User: My starting design is a nanobody against the Co2+/Mg2+ efflux protein ApaG from Alteromonadaceae. How does it sit?

Target: MQTTSDIVIEVNTQFIGQHTGDNVIRYAFTYHITMTNIGLEPLQLRNRYWLITDGNGDTQEVSGAGVVGEEPVIAPDESFEYRSGAVLDTPVGTMQGHYEFEFKDGTLFKAPINVFSLAVANALN

Starting design: QVQLVESGGGLVQAGDSLTLSCAASGRTLFVNIMGWFRQHPGKEREFVASITVFDDKTYYADSVKGRFTISRDDVKNMVYLQMNSLKPEDTAVYYCAATEQERDPDDPDDFDYWGQGTQVTVSS

Backbone model:
């Protein structure tokens, strides 16, 4: 369930594989983000923050301007989407965070992303 | 444990073209962004171009925009840098780089894996 805001954020994740290296196994996931502006004004993506937590409780933080080098302006009823990836040292973990958007008048707000899971899909076969 | 091997460097004259190649091997399914950086003698590495693996979005330094083109071949695990209209100031060691996380595509401190570099020398 997504939180209510002028931006609706949808997240889809997929396990894409694992690799056993020197004494470690690492697990690769993709996440696909769709941001839809359901408000009445254009909004510009300014900042992002991710907290990534593995099954051992170890964390990684990702922050910066925009997403992958872009600060898109999302007009009313339009969407912006992108795909990216995360690597965990465990077969399960979580991501959570927020995006920061700017109204035309310069007012900023945070659009939180509720925690979601990254999990090895083939564990259910 | 991604291994990157650059090739295609050499000595050329100003105005020439050159294509750099980067072969990626190992745990390539973890790669999120691949790119090219360069290092002039006595300087820090600087961004040249990068490409996102999942969306194929491309980014260029202002100094190369319009002259250089980054592309990749997913089947061969290759990334290419087509360099046109080369100038003496493009003389540098060029490094292929990759990262596994959602990072800034133009910051060398955000890249986890690096090749050993290939020399490009542009004579006037």
């Amino acid at each position: 369930m997504q939180t209510t805001s002028d931006i609706v954020i949808e997240v889809n994740t997929q396990f894409i594989g694992q690799h056993t290296g020197d004494n470690v196994i690492r697990y690769a996931f993709t996440y696909h983000i769709t941001m839809t502006n359901i408000g009445l004004e254009p909004l510009q993506l300014r900042n992002r923050y991710w907290l990534i937590t593995d099954g051992n409780g170890d964390t990684q933080e990702v922050s910066g301007a925009g997403v992958v080098g872009e600060e898109p302006v999302i007009a009313p009823d339009e969407s912006f989407e992108y795909r990216s990836g995360a690597v965990l040292d465990t077969p399960v973990g979580t991501m959570q965070g927020h995006y920061e958007f700017e109204f035309k008048d310069g007012t900023l707000f945070k659009a939180p992303i509720n925690v979601f899971s990254l999990a090895v899909a083939n564990a259910l076969n | 444990q991604v291994q990157l091997v650059e090739s295609g460097g050499g000595l050329v004259q100003a105005g020439d073209s050159l294509t750099l190649s980067c072969a990626a091997s190992g745990r390539t399914l973890f790669v999120n962004i691949m790119g090219w950086f360069r290092q002039h003698p006595g300087k820090e590495r600087e961004f040249v171009a990068s490409i996102t693996v999942f969306d194929d979005k491309t980014y260029y330094a202002d100094s190369v925009k319009g002259r250089f083109t980054i592309s990749r071949d997913d089947v061969k695990n290759m990334v290419y840098l087509q360099m046109n209209s080369l100038k003496p100031e493009d003389t540098a060691v060029y490094y292929c780089a990759a990262t596994e996380q959602e990072r800034d595509p133009d910051d060398p401190d955000d890249f986890d894996y690096w090749g050993q570099g290939t020399q490009v020398t542009v004579s006037s």

Model: All three binder CDR loops meet a surface made mostly of strands. CDR1 lies against target H19, R26 and A28, CDR2 against target Y82 to G85 and the V68 to E70 loop, and CDR3 reaches target R48. Numbering is sequential along each chain, with no antibody scheme. Every structure and outcome here is computed, with nothing measured in a lab.

User: The first trial is F30V+N32L. Binder F30 rests on target H19, R26, A28 and V87, while binder N32 hydrogen-bonds to target S84 and the G85 backbone. Is the predicted effect on binding a gain, a loss or neutral?

Model: A loss, so the starting design remains the reference, our best so far. No reliable pose emerges. Valine probably covers less surface, and leucine cannot make asparagine's hydrogen bonds, but their effects cannot be separated.

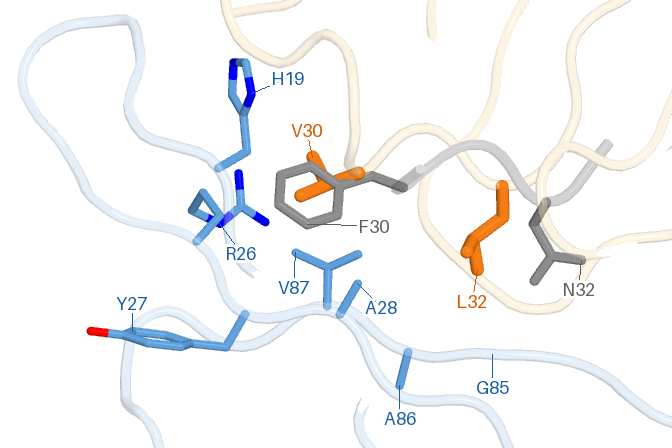
F30V+N32L near target H19, R26, G85 and V87, with old side chains gray, new ones orange and target residues blue. Here and below, any dashes link polar atoms that lie close in one sampled model; the text follows the consensus of the predictions, so the two can differ.

User: Binder L29 touches target I16, G17 and A28. Is predicted binding preserved, improved or reduced following L29G?

Model: Reduced, and the binder's placement becomes uncertain. Glycine removes a hydrophobic side chain and loosens the backbone, either of which could unsettle CDR1.

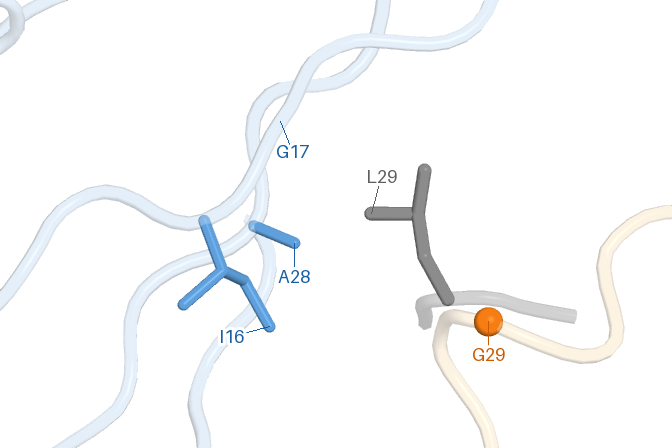
L29G beside target I16, G17 and A28.

User: Binder Y59 lies against target G69 and E70, hydrogen-bonding to E70 and the V68 backbone. With Y59F, would modelled binding suffer?

Model: No, it is expected to hold steady, and the reference stays. The ring still meets target G69 and E70, suggesting that the lost hydroxyl's bonds add little overall.

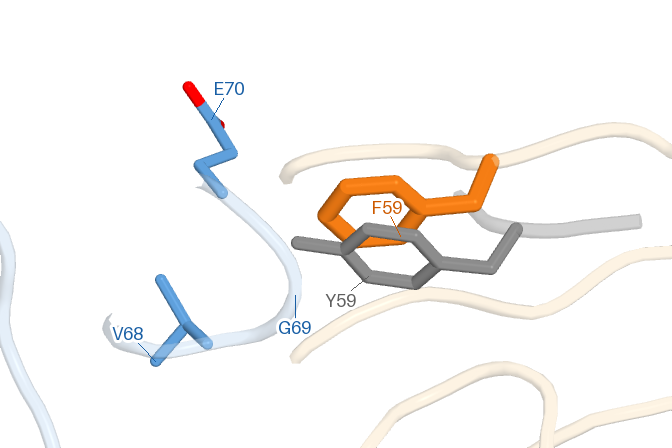
Y59F beside target V68, G69 and E70.

User: Binder F54 sits among target I16, T30 and R83 to G85. Binder E102 forms a salt bridge with target R48 and hydrogen bonds with Y31, W50 and Y82. Would F54W+E102W hurt the predicted grip?

Model: Yes, severely. There is no dependable pose to inspect. Tryptophan cannot reproduce glutamate's charged network, and either bulky replacement might crowd its site.

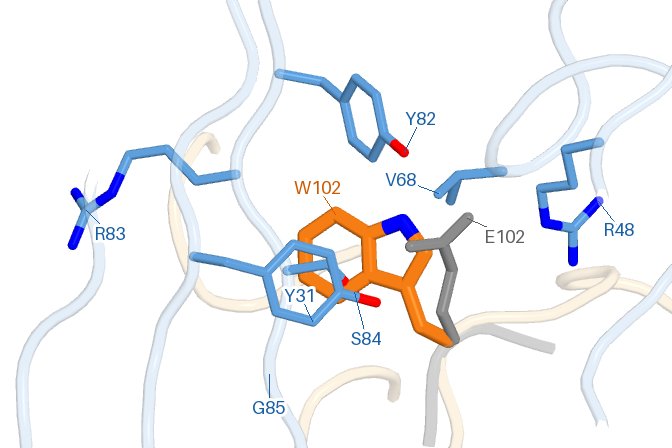
E102W, overlaid on the earlier design's pose, near target Y31, R48 and Y82.

User: F54N+D104H replaces that same binder ring along with binder D104, which pairs with target R48. Does it weaken the computed interaction?

Model: Yes, greatly, leaving no trustworthy arrangement. Asparagine gives up the broad aromatic surface and histidine the negative charge, and either loss could matter.

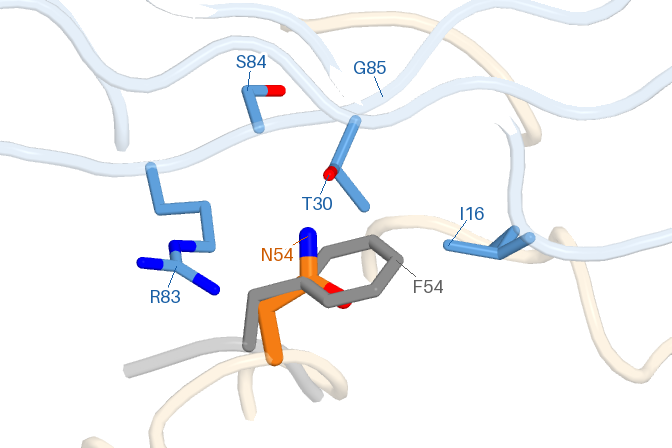
F54N among target I16, T30 and R83 to G85.

User: F30L+E102Q changes the binder ring lying on target H19 and V87, and the glutamate paired with target R48. Gain, loss or neutral for predicted binding?

Model: A large loss, with the docking unresolved. Both mutations look conservative, but leucine lacks the flat ring and glutamine cannot form a salt bridge. Shape, charge or both may be needed.

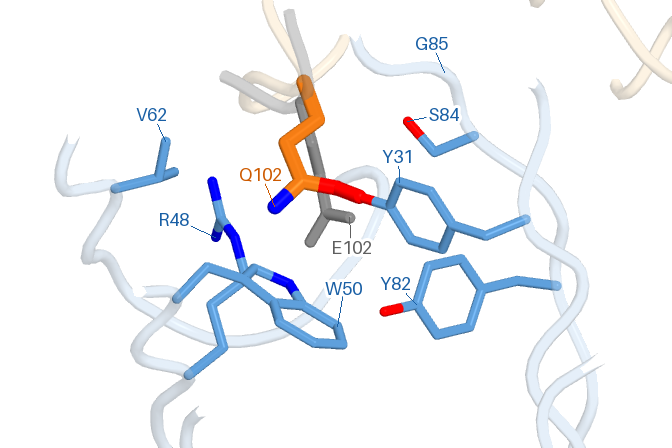
E102Q among target Y31, R48, W50 and Y82.

User: Binder R27 touches target H19 and R26, close to the latter's positive charge. Following R27Q, is modelled binding preserved, improved or reduced?

Model: Greatly improved, and this becomes the reference. Binder Q27 still leans on target H19 and hydrogen-bonds to both H19 and R26. A neutral amide probably helps by replacing repulsion between arginines with favorable polar contacts.

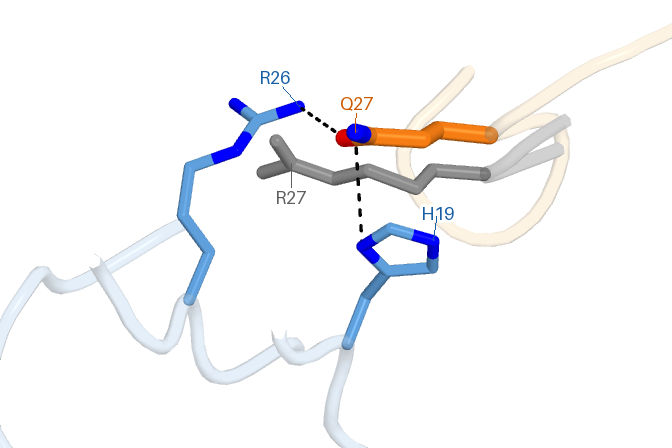
R27Q beside target H19 and R26.

User: Binder E100 forms a salt bridge with target R26. If E100D were made, would binding be expected to suffer?

Model: Yes, it would, so E100 stays. Binder D100 only grazes target G85 and V87, apparently too short to reach R26 despite keeping the charge. CDR1 also loses contacts with target Q18 and Y27 and a hydrogen bond to H19.

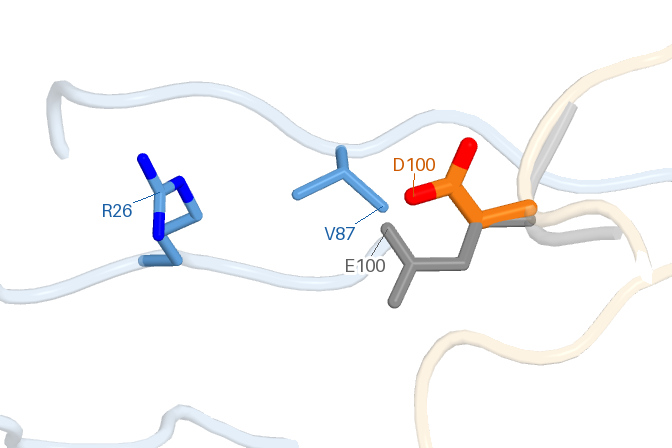
E100D near target R26 and V87.

User: Next is Y59R+T99V. Binder Y59 lies along target V68 to E70, while binder T99 has no lasting target contact. Would this hurt the modelled grip?

Model: No, it is predicted to improve it, and both mutations enter the reference. Binder R59 rests on target G69 and hydrogen-bonds to its backbone, while binder V99 still makes no consistent contact. Binder K57 trades its salt bridge with target E70 for contacts with V68 and Y82. Arginine may suit this loop, or valine may help shape CDR3; the contacts do not settle it.

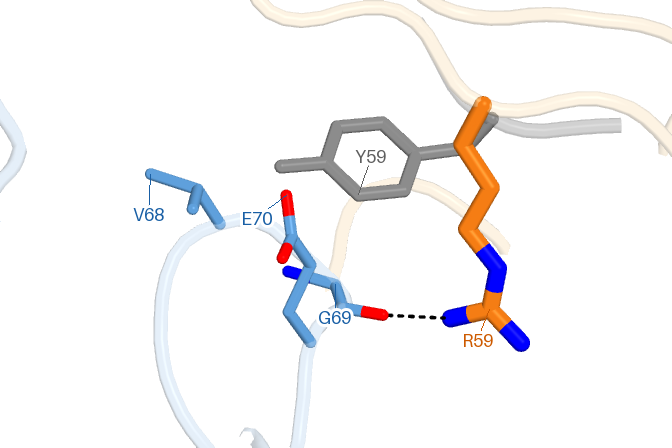
Y59R beside target V68, G69 and E70.

User: Binder Q27 hydrogen-bonds to target R26. Binder D55 lies against target Y82 and R83, engaging both the backbone and the charge of R83. Does Q27R+D55E weaken the predicted interaction?

Model: Yes, sharply, and neither is kept. Binder R27 again brings positive charge near target R26. Binder E55 retains the packing and backbone bond but loses the salt bridge. Renewed repulsion fits the earlier R27Q result, though the longer acid may contribute.

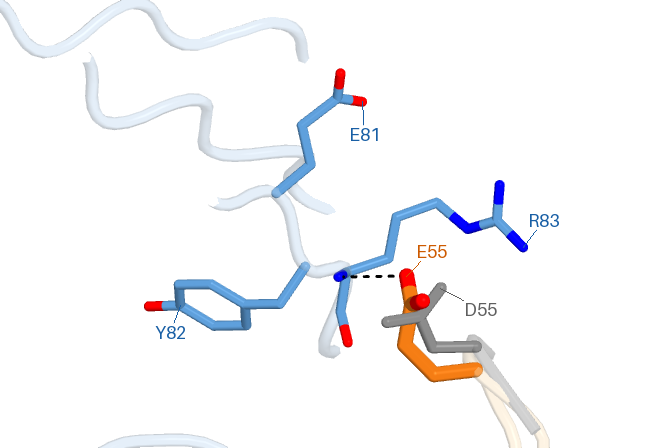
D55E beside target E81, Y82 and R83.

User: F54Q+D104L replaces the binder ring spanning target I16, T30 and R83 to G85, and an acid paired with target R48. How would you label predicted binding: gain, loss or neutral?

Model: A large loss. Binder Q54 reaches only target R83 and S84, while binder L104 merely brushes target A65. Reduced packing and the missing salt bridge are both plausible causes.

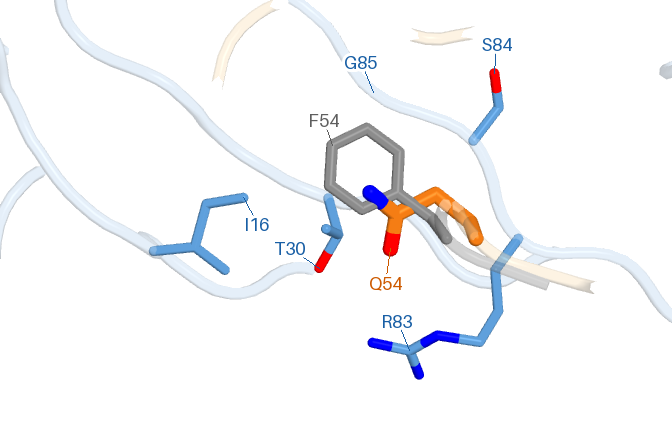
F54Q among target I16, T30 and R83 to G85.

User: In the reference, binder F30 nestles against target H19, R26, Y27, A28 and V87. Does F30W leave computed binding preserved, improved or reduced?

Model: Greatly reduced. Binder W30 keeps target H19, A28 and V87 and picks up Q18, but loses R26 and Y27. The larger ring seems unable to settle where phenylalanine does.

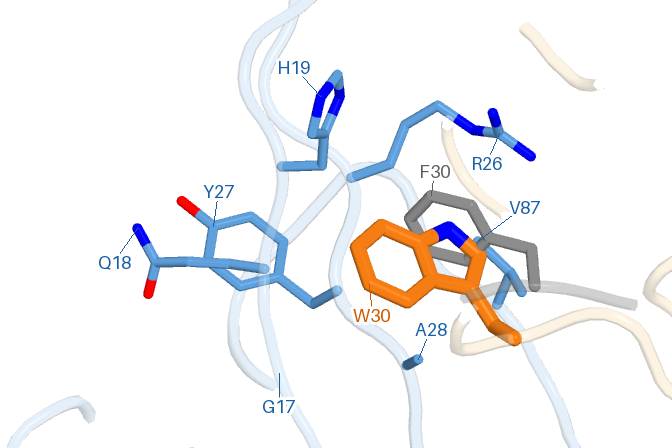
F30W among target Q18, H19, R26, Y27, A28 and V87.

User: Binder L29 covers target I16 to Q18 and A28, and binder D104 pairs with target R48. With L29P+D104E, would predicted binding suffer?

Model: Yes, it would. Binder P29 only skims target I16 and A28, whereas binder E104 keeps the salt bridge and adds a hydrogen bond to the target A65 backbone. Lost leucine packing would fit the L29G result, although this pair does not isolate it.

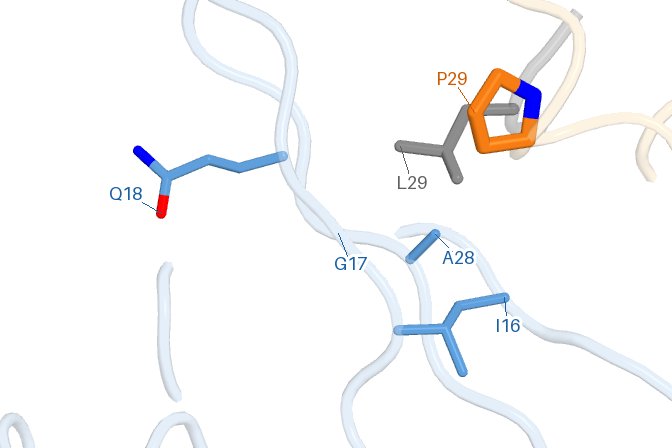
L29P beside target I16, G17, Q18 and A28.

User: Binder F54 occupies the patch by target I16 and T30, and binder K57 touches target V68 and Y82. Would F54Y+K57R hurt the computed grip?

Model: No, the prediction improves, making this the reference. Binder Y54 keeps the same neighbors. Binder R57 touches target V68, forms a salt bridge with E70 and hydrogen-bonds to the E81 backbone. Binder E102 also switches a hydrogen bond from target S84 to Y82. Arginine's ability to engage several partners may help, but the credit belongs to the pair.

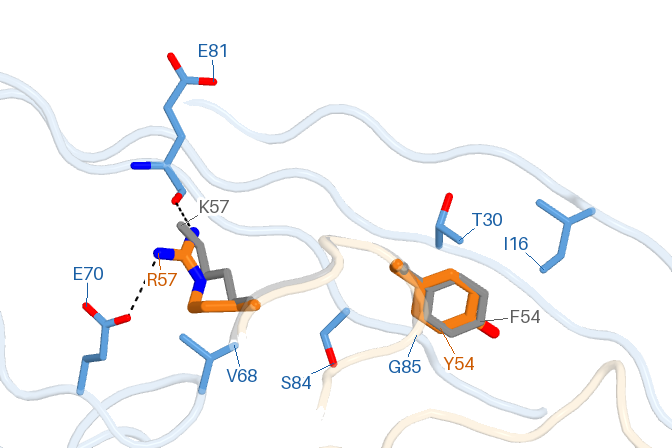
F54Y+K57R near target I16, T30, V68, E70 and E81.

User: Binder N32 hydrogen-bonds to target S84 and the G85 backbone. Does N32F weaken the modelled interaction?

Model: Yes, by a wide margin. Binder F32 contacts target V68 and S84 without those bonds. Binder D104 also loses its salt bridge, and binder E102 its bond to target Y82, suggesting that the added bulk disturbs CDR3.

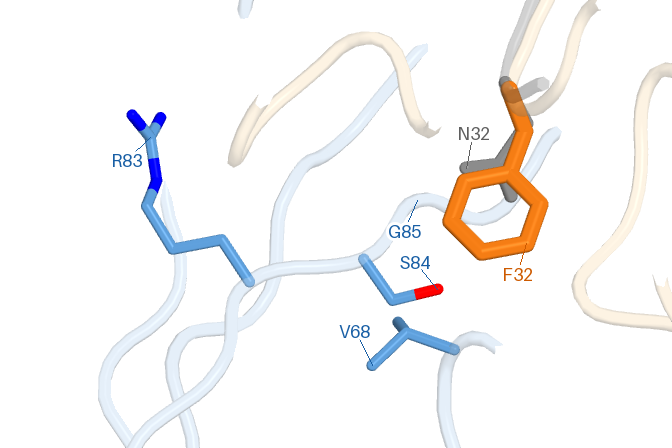
N32F near target V68, S84 and G85.

User: Binder F30 sits between target H19, R26 to A28 and V87, while binder R59 bonds to the target G69 backbone. Is F30Y+R59Y a predicted gain, loss or neutral for binding?

Model: A loss, so the reference stands. Binder Y30 hydrogen-bonds to the backbones of target H19 and R26 but leaves Y27. Binder Y59 regains its bonds to target V68 and E70. The contacts do not readily explain the decline, though new hydrogen bonds need not repay the cost of removing water from polar groups.

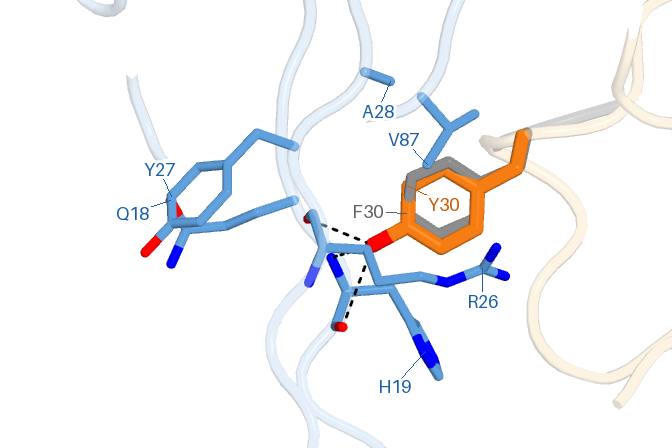
F30Y among target H19, R26, Y27, A28 and V87.

User: Which design is best overall?

Model: The one carrying R27Q+F54Y+K57R+Y59R+T99V. It is predicted to bind far better than the start, with a confidently modelled interface.

Final design: QVQLVESGGGLVQAGDSLTLSCAASGQTLFVNIMGWFRQHPGKEREFVASITVYDDRTRYADSVKGRFTISRDDVKNMVYLQMNSLKPEDTAVYYCAAVEQERDPDDPDDFDYWGQGTQVTVSS

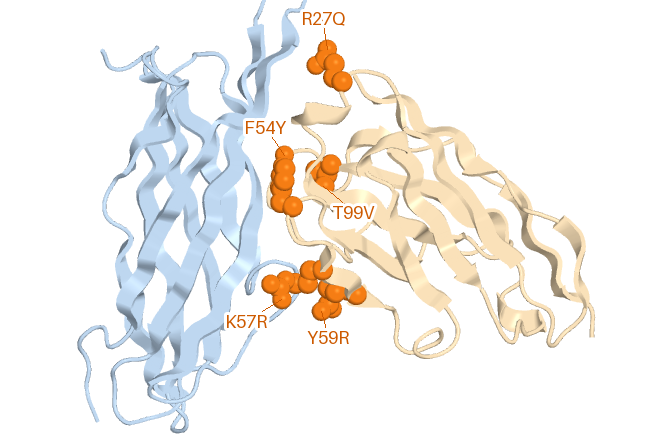
The whole final complex, with the target pale blue, the binder pale orange and side chains that differ from the start as orange spheres.

User: What does this target want from a binder?

Model: In binder CDR1, the predictions favor neutral, polar glutamine at 27 beside target R26, hydrophobic leucine at 29, phenylalanine at 30 and a small hydrogen-bonding amide at 32.

In CDR2, they favor phenylalanine or tyrosine at 54, with aspartate retained at 55. Arginines at 57 and 59 suit the loop around target E70, although each arrives with another mutation, leaving its own contribution uncertain.

In CDR3, they favor acids facing the target's arginines: glutamate at 100, long enough to reach target R26, and binder E102 and D104 around target R48. The evidence for those last two comes only from paired mutations.

On the binder, the predictions argue against positive charge at 27, glycine or probably proline at 29, tryptophan at 30, a bulky ring at 32 and a shorter acid at 100. Matching charge, reach and shape appears to matter more than adding bulk or hydrogen bonds.